The binder covers a patch of a bacterial MOSC domain-containing protein where helices meet nearby loops and strands. Acidic side chains lie there alongside alanine, valine and leucine.

Target sequence: MIEIKHLTLDELEAGLEVIRQAPRDQGVLEMIVRRPEIDVREVLEEGRLDRSAGLSGDSWKSRGSTRTADGSAHPDMQLNVMNARVIALLAQDRERWQLAGDQLFFDLDLSAENLPPGTRLALGSAVIEVTDQPHTGCAKFMSRYGKDALKFVNSVEGKALRLRGMNARVVQSGVIRAGDTVRKLSG

Starting binder, a 94-residue minibinder: NKIEKKIKYFKKFLKREIAKAKKNGHKPYMSPRELREALEFIRKNSSSKKIKRIAKNMRKRLRRKKKISLFQLMNALELLKRFAKEYYAKKKKK

Predicted complex (target, then binder):
């Protein structure tokens, strides 16, 4: 059994400048992770984003949400998106990125300043929209990446930069591939 | 002035390798050994316990790895910049 040694807060803070340097307008889709069932993760080279289902074959719709009155899936939480520079720092190994539970990892500045809710991003032949639903660290996140990682992402600056991630919804269905450009759309 | 030459060398080297990796789908050509050498230089020559510890830990996490990530390269460059800033600040006070 190999013990995973999580980064200390000092090591995490040392990575912050690289995170701040993420591109603001045009970035890269680094990884696609489908979650077909609880605790099952599939890294995809290609996926389909669908207006009704989110990432095709993902369990977003069947999981539902505690944020809706009837427990149904929250339409503004179809996609969990994380900054690739953050997960690369936290996880250290690429095969541990999928433990975060997010479906999409962008090399892009996800801060609220750069991507306010309503901002649209072109991704492959699809378009997604950033929503106002917050994405914050929790106990599962802490168990996977450590206590200092939880403090880091939930700090004031961590929330402003959306270090834990952001929620998005599909507004134009399409095909996405790892390595595709992620582009902020005007307007 | 051997340290100053190595600061210049590693800064130029890391910047070039980052640029190449960005043009290669974010996949560096640089080996883990080459990155560990830059980190060892920082660890050995820094007077900051914090910088020494970060460099040591970054080197340790590269053991038994066959590939490095673009972001590991970028973090190493930022650490080198912090080391250089501290080095030149101390030199100026003398």
């Amino acid at each position: 059994m190999i013990e995973i040694k999580h980064l200390t807060l000092d090591e995490l803070e040392a990575g912050l400048e690289v995170i701040r340097q993420a591109p603001r307008d045009q970035g890269v889709l680094e990884m696609i992770v489908r979650r077909p069932e609880i605790d099952v993760r599939e890294v995809l080279e290609e996926g389909r984003l669908d207006r009704s289902a989110g990432l095709s074959g993902d369990s977003w719709k069947s999981r539902g949400s505690t944020r809706t009155a009837d427990g149904s899936a929250h339409p503004d939480m179809q996609l969990n998106v994380m900054n690739a520079r953050v997960i690369a720092l936290l996880a250290q190994d690429r095969e541990r990125w999928q433990l975060a539970g997010d479906q999409l990892f962008f090399d892009l500045d996800l801060s609220a300043e750069n991507l306010p809710p309503g901002t649209r991003l072109a991704l492959g032949s699809a378009v997604i929209e950033v929503t106002d639903q917050p994405h914050t660290g929790c106990a599962k996140f802490m168990s996977r990446y450590g206590k200092d990682a939880l403090k880091f992402v939930n700090s004031v600056e961590g929330k402003a930069l959306r270090l834990r991630g952001m929620n998005a919804r599909v507004v134009q269905s399409g095909v996405i591939r790892a390595g595709d450009t992620v582009r902020k759309l005007s307007g | 002035n051997k340290i100053e030459k190595k600061i210049k060398y590693f800064k130029k080297f890391l910047k070039r390798e980052i640029a190449k990796a960005k043009k290669n789908g974010h996949k560096p050509y640089m080996s883990p050994r080459e990155l560990r050498e830059a980190l060892e230089f920082i660890r050995k020559n820094s007077s900051s316990k914090k910088i020494k510890r970060i460099a040591k830990n970054m080197r340790k996490r590269l053991r038994r790895k066959k590939k490095i990530s673009l972001f590991q390269l970028m973090n190493a460059l930022e650490l080198l910049k912090r080391f250089a800033k501290e080095y030149y600040a101390k030199k100026k006070k003398k």

Every structure and outcome here is computed, with designs judged at their modelled interface, and nothing is measured. Each step is compared with the current lead, at first the starting binder. Changed residues always belong to the binder, and the residues they touch belong to the target.

## L35→V and E78→G

What happens with L35→V and E78→G? L35 has no steady target contact, while E78, on binder helix 4, lies against E17 and V18 and hydrogen-bonds to Q21. The ranking is about the same, so the lead stays. V35 makes no lasting contact and G78 only grazes V18, suggesting that the glutamate's contacts are dispensable.

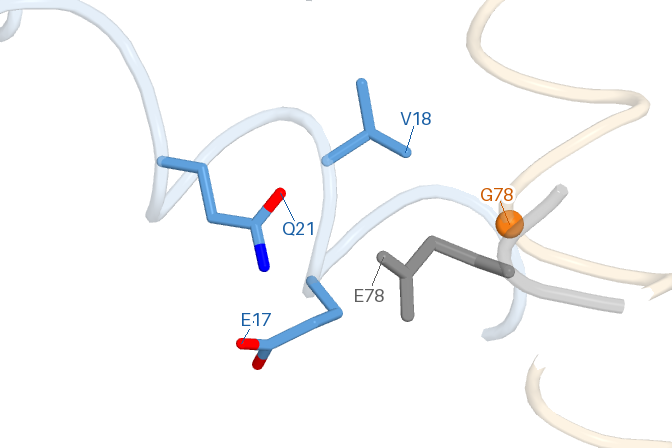
E78→G near target E17, V18 and Q21, with the old side chain gray, the new residue orange and the target's residues blue. Throughout, dashed lines are the polar contacts of just the one model drawn; the discussion ignores those that don't recur across predictions.

## H26→P and K93→R

How does H26→P fare alongside K93→R? Loop residue H26 touches V28 and D107 and hydrogen-bonds to E30; K93 has no regular partner. Predicted stability is essentially unchanged, and neither change is kept. Neither new residue holds a contact, so the histidine seems to contribute little.

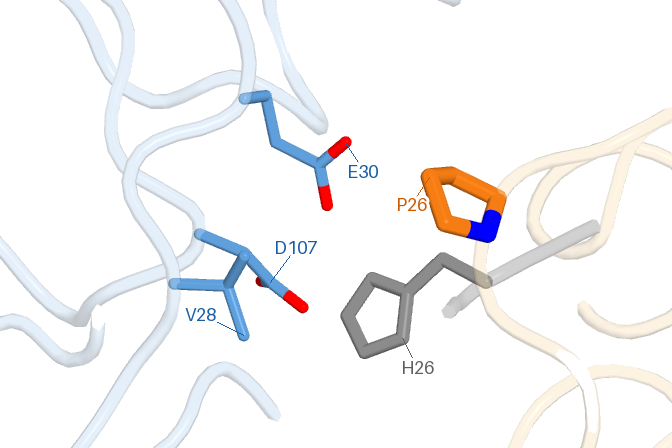
H26→P beside target V28, E30 and D107.

## K50→M and R61→H

What do K50→M and R61→H do on binder helix 3? K50 forms a salt bridge with D10. R61 forms one with E11, touches L7 and Q92, and hydrogen-bonds to the K5 backbone. The pair is predicted to destabilize the complex and is dropped. M50 still touches D10, and H61 meets Q92 and hydrogen-bonds to D93, but both salt bridges vanish, a likely cost on this acidic stretch.

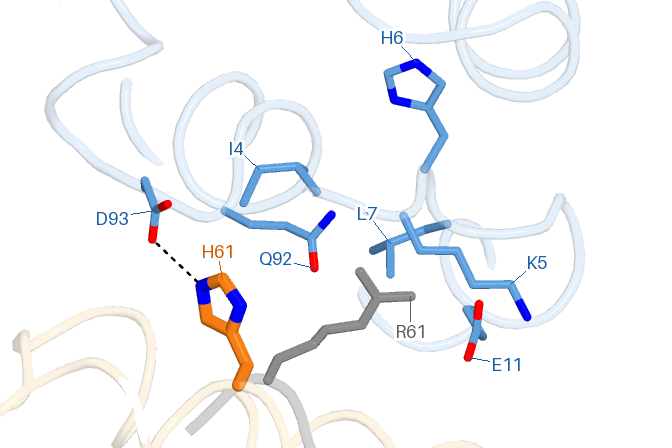
R61→H with target K5, L7, E11, Q92 and D93.

## F71→R and R82→K

What follows from F71→R and R82→K on helix 4? F71 rests against A84, R85, A88 and D107, while R82 only brushes A14. This variant ranks far lower and is discarded. No reliable pose emerges, so its contacts are unknown. Plausibly, arginine sits poorly beside two alanines and the positive R85.

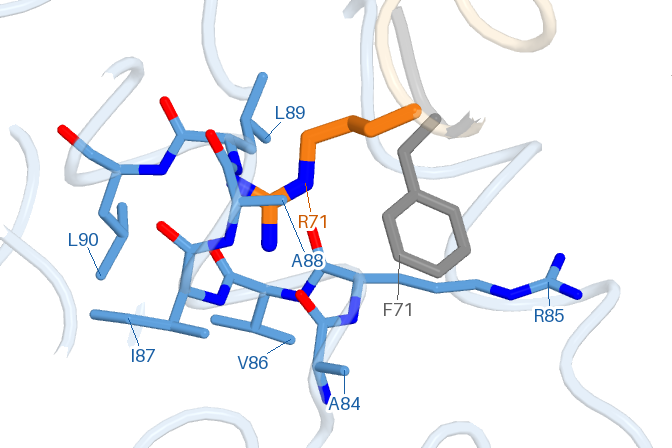
F71→R, laid onto the earlier design's pose, near target A84, R85 and A88.

## I54→V and N75→F

Where do I54→V and N75→F take the design? I54, on helix 3, touches A14, and N75, on helix 4, touches V18. Together they are predicted to stabilize the complex, and both enter the current lead. V54 meets E11 and A14, while F75 spreads across G15, V18, A88 and L89. Binder F71 also gains E30 and W97. Covering a hydrophobic patch with a ring is the likely benefit, though the two changes are not separated here.

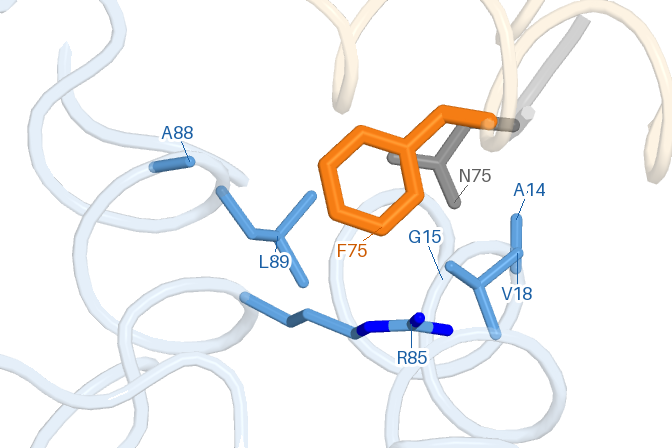
N75→F among target G15, V18, A88 and L89.

## V54→K and M74→R

What is the effect of V54→K with M74→R? V54 contacts E11 and A14, and M74, on helix 4, lies against V18 and R85. The design ranks lower, leaving the lead in place. The pose shifts and K54 retains only A14. R74 gains a salt bridge to D107 but sits near R85, where repulsion may offset it.

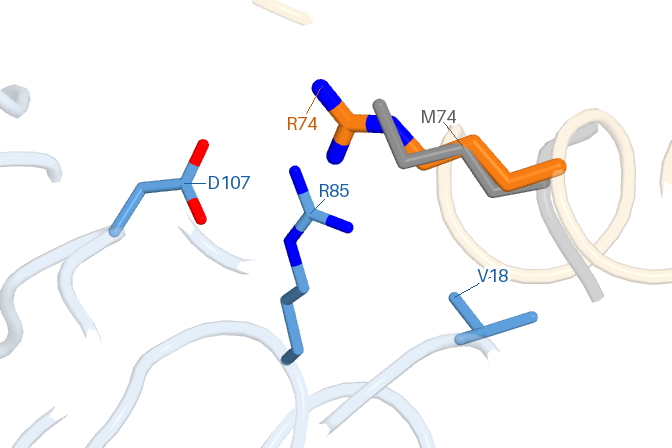
M74→R with target V18, R85 and D107.

## R53→Y and F71→L

How does the complex respond to R53→Y and F71→L? R53, on helix 3, pairs with D10, and F71 now touches E30, A84, R85, A88, W97 and D107. The prediction is a less stable complex, so both are set aside. Y53 trades its salt bridge for a hydrogen bond to T8 and packing against D10 and E11. L71 keeps just R85 and A88, probably too small to span the site.

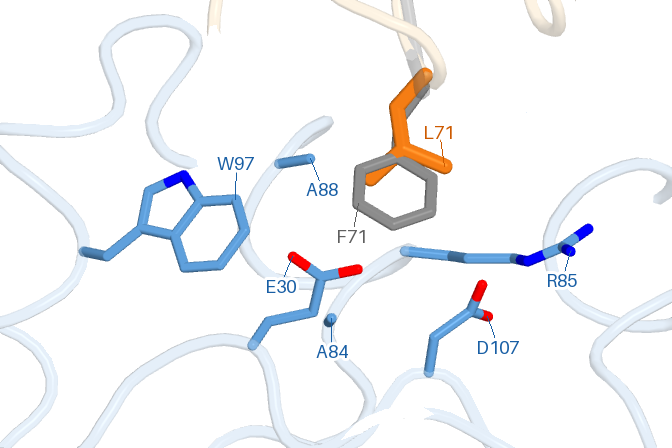
F71→L near target E30, A84, R85, A88, W97 and D107.

## K65→R and F71→Y

What about K65→R with F71→Y? Loop residue K65 has a salt bridge to D93, and F71 occupies its site between R85 and W97. The variant ranks level with the current lead, which stands. R65 preserves the bridge and adds Q92. Y71 keeps all the phenylalanine's partners and hydrogen-bonds to E30. Retaining the charge and the ring appears to be enough, with no evident gain from the extra bonds.

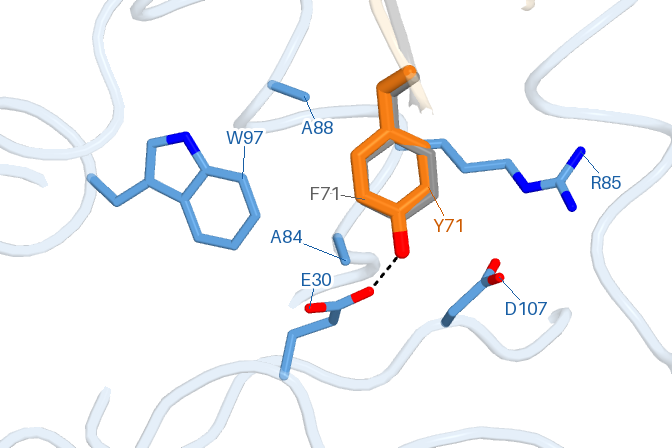
F71→Y with target E30, A84, R85, A88, W97 and D107.

## M74→I and F75→W

What comes of changing neighbors with M74→I and F75→W? M74 touches V18 and R85, and F75 covers G15, V18, A88 and L89. These changes are predicted to destabilize the complex greatly and are not adopted. I74 loses R85 and W75 loses G15. The larger ring or the branched isoleucine may fit badly, but these small contact losses hardly explain so large a drop.

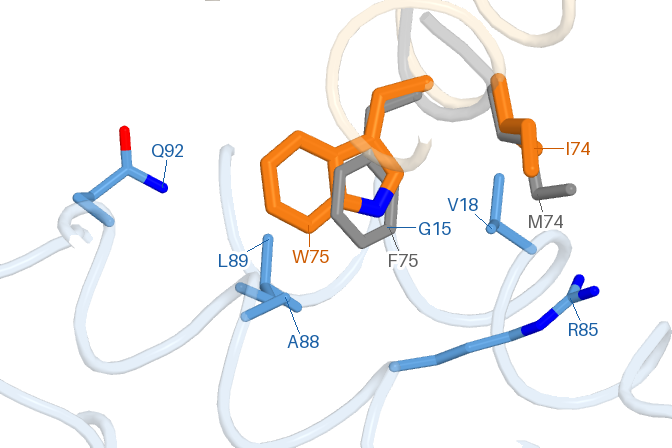
F75→W and M74→I near target G15, V18, R85, A88 and L89.

## R61→F and F75→H

How do R61→F and F75→H compare with the lead? R61 touches L7 and Q92 and pairs with E11, while F75 sits on the patch around V18 and A88. The design ranks far lower and goes no further. F61 meets Q92 and D93 without the salt bridge, and the smaller, more polar H75 loses A88. Both losses probably contribute.

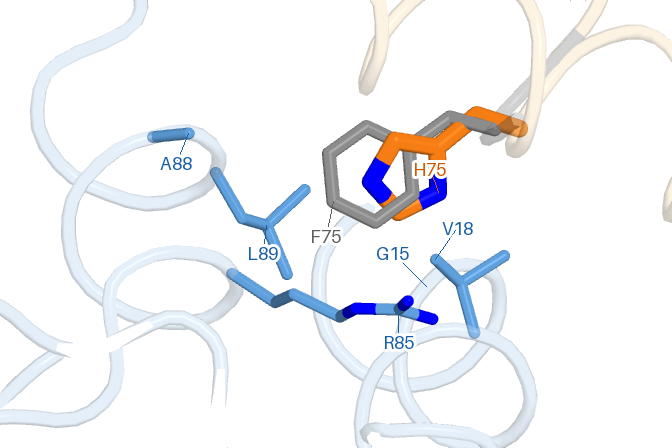
F75→H among target G15, V18, A88 and L89.

## K65→E and F71→M

What results from K65→E and F71→M? K65 pairs with D93, and F71 reaches from A84, R85 and A88 to E30, W97 and D107. A large destabilization is predicted, and the lead is retained. E65 places a negative charge beside D93, M71 holds only R85 and A88, and binder F75 slips off A88. Repulsion likely compounds the loss of the ring.

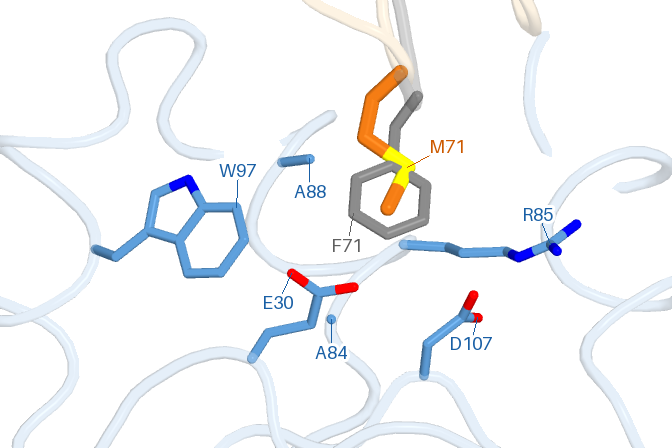
F71→M near target E30, A84, R85, A88, W97 and D107.

## S47→K and V54→I

What do S47→K and V54→I bring? Loop residue S47 has no consistent contact, and V54 touches E11 and A14. The ranking hardly moves, so neither is carried forward. K47 finds no partner and I54 touches E11. Since restoring isoleucine seems to cost little, F75 probably supplied most of the earlier gain.

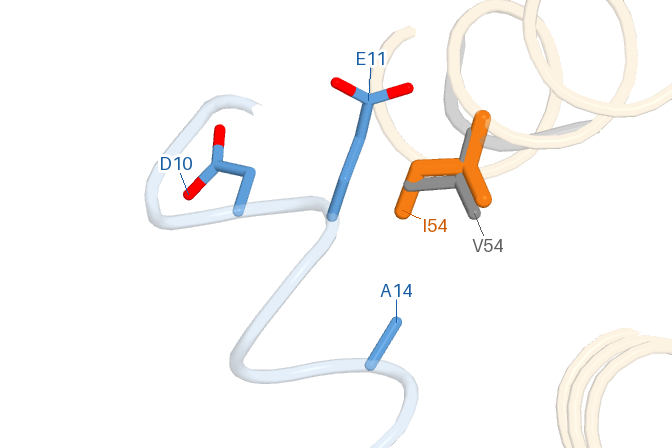
V54→I beside target D10, E11 and A14.

## F75→Y and R82→Y

What happens with two tyrosines, F75→Y and R82→Y? F75 covers its hydrophobic patch, and in the current lead R82 touches A14 and forms a salt bridge with E13. The pair ranks lower and is dropped. Y75 hydrogen-bonds to the R85 backbone but loses A88, while Y82 merely skims A14 and E17. Either the added hydroxyl at 75 or the lost bridge could be responsible.

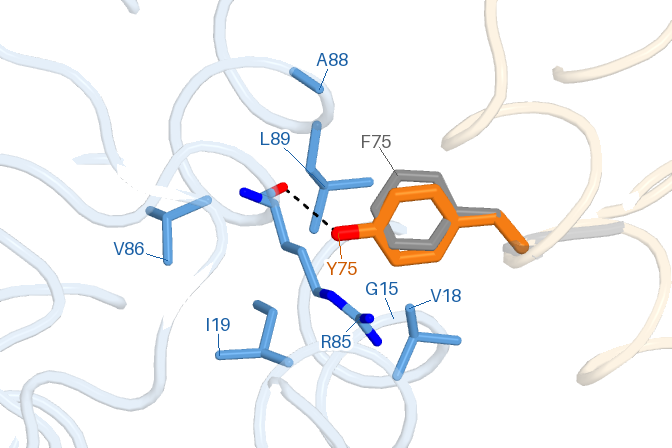
F75→Y with target G15, V18, R85, A88 and L89.

## V54→A and R82→E

How do V54→A and R82→E play out? Both old residues touch A14, with V54 also meeting E11 and R82 pairing with E13. They are predicted to destabilize the complex, so the lead holds. The pose shifts, A54 scarcely reaches A14, and E82 has no steady contact. Alanine may be too short, and glutamate is a poor match for an acidic helix.

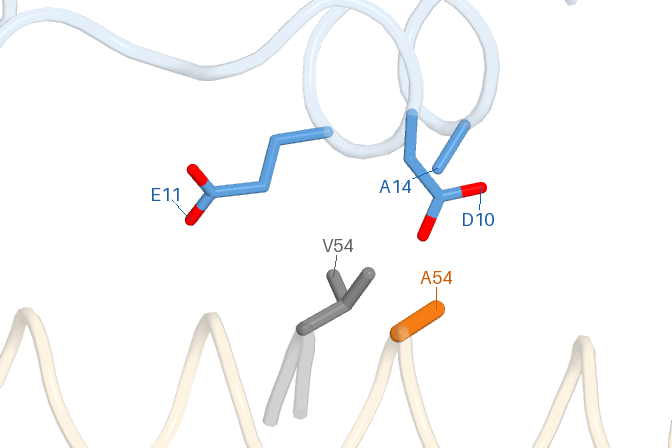
V54→A beside target D10, E11 and A14.

## N57→F and F75→H

What does N57→F do when paired with F75→H? N57, on helix 3, hydrogen-bonds to E11, and F75 contacts G15, V18, A88 and L89. The variant ranks lower and is not kept. F57 lies against L7, E11 and Q92, while binder R61 loses L7 and its E11 bridge, perhaps crowded out. H75 keeps only G15 and V18, again covering less of the patch.

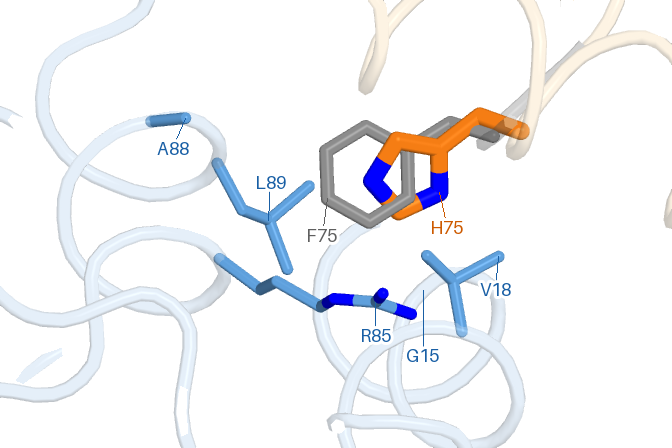
F75→H near target G15, V18, A88 and L89.

## K50→I and R82→Y

What is the result of K50→I with R82→Y? In the current lead both old residues form salt bridges with E13, with K50 also touching D10 and R82 touching A14. Predicted stability falls, and both changes are rejected. I50 retains D10, but Y82 makes no lasting contact. Leaving E13 without either positive partner is the likely cause.

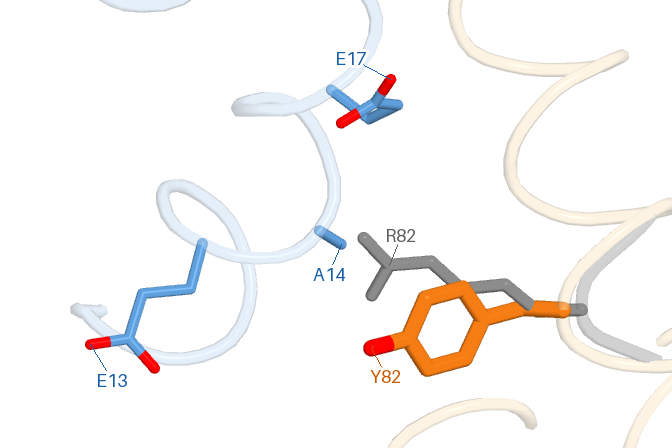
R82→Y near target E13, A14 and E17.

## K65→Y and L70→K

How does the design fare with K65→Y and L70→K? K65 pairs with D93, and L70, on helix 4, has no steady contact. The design ranks higher and becomes the current lead. Y65 gives up the bridge to lie against I4, Q92 and D93, while K70 forms a new one with E30. Binder H26 also acquires E45, R94 and A178 as partners. Broader packing and the new charge pair may both help, but their shares are unknown.

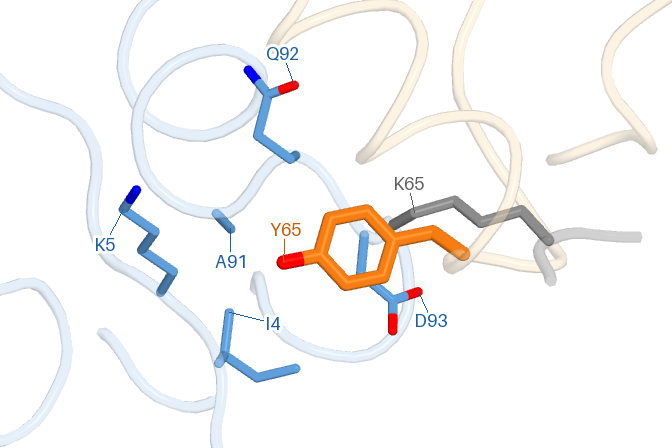
K65→Y, with the old binder laid onto the new pose, near target I4, Q92 and D93.

## H26→P and Q72→H

What do H26→P and Q72→H do in this setting? H26 touches E30, A178 and G179 and hydrogen-bonds to E45 and, through its backbone, R94. Q72, on helix 4, hydrogen-bonds to the A88 backbone. The ranking is much the same, so the lead remains. P26 keeps every partner except E45, and H72 bonds to the Q92 backbone instead. Similar contacts probably explain the similar result.

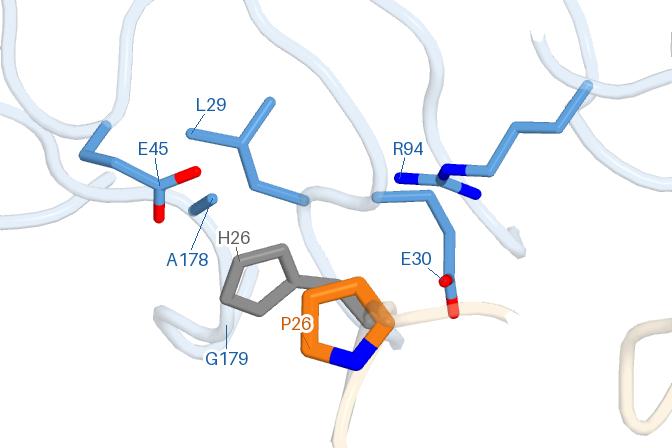
H26→P with target E30, E45, R94, A178 and G179.

## What the target wants

The best design overall carries I54→V, K65→Y, L70→K and N75→F. It ranks far higher than the start, and its interface is predicted with confidence.

Final binder: NKIEKKIKYFKKFLKREIAKAKKNGHKPYMSPRELREALEFIRKNSSSKKIKRVAKNMRKRLRRYKKISKFQLMFALELLKRFAKEYYAKKKKK

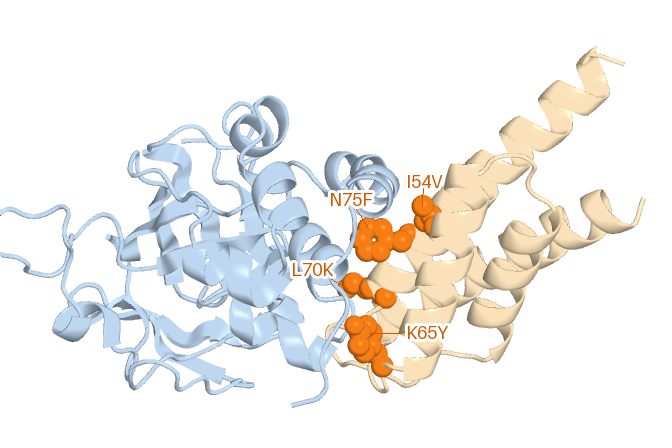
The final complex, with the target pale blue, the binder pale orange and side chains that differ from the start as orange spheres.

The predictions favor two aromatic anchors on binder helix 4, although every change was tried in a pair. Position 71 suits phenylalanine or tyrosine, spanning target A84, R85, A88 and W97. Position 75 suits phenylalanine, covering target G15, V18, A88 and L89.

Around these anchors, they favor positive side chains at binder 50, 53, 61 and 82, facing target D10, E11 and E13, and valine or isoleucine at 54. Tyrosine at 65, against target I4, Q92 and D93, is favored together with lysine at 70, opposite target E30. Binder positions 26 and 78 appear tolerant.

The predictions argue against leucine, methionine or arginine at binder 71, and against histidine, tyrosine or tryptophan at 75. They also discourage stripping the positive charges from helix 3 and placing like charges together, such as arginine at 74 beside target R85 or glutamate at 65 beside target D93.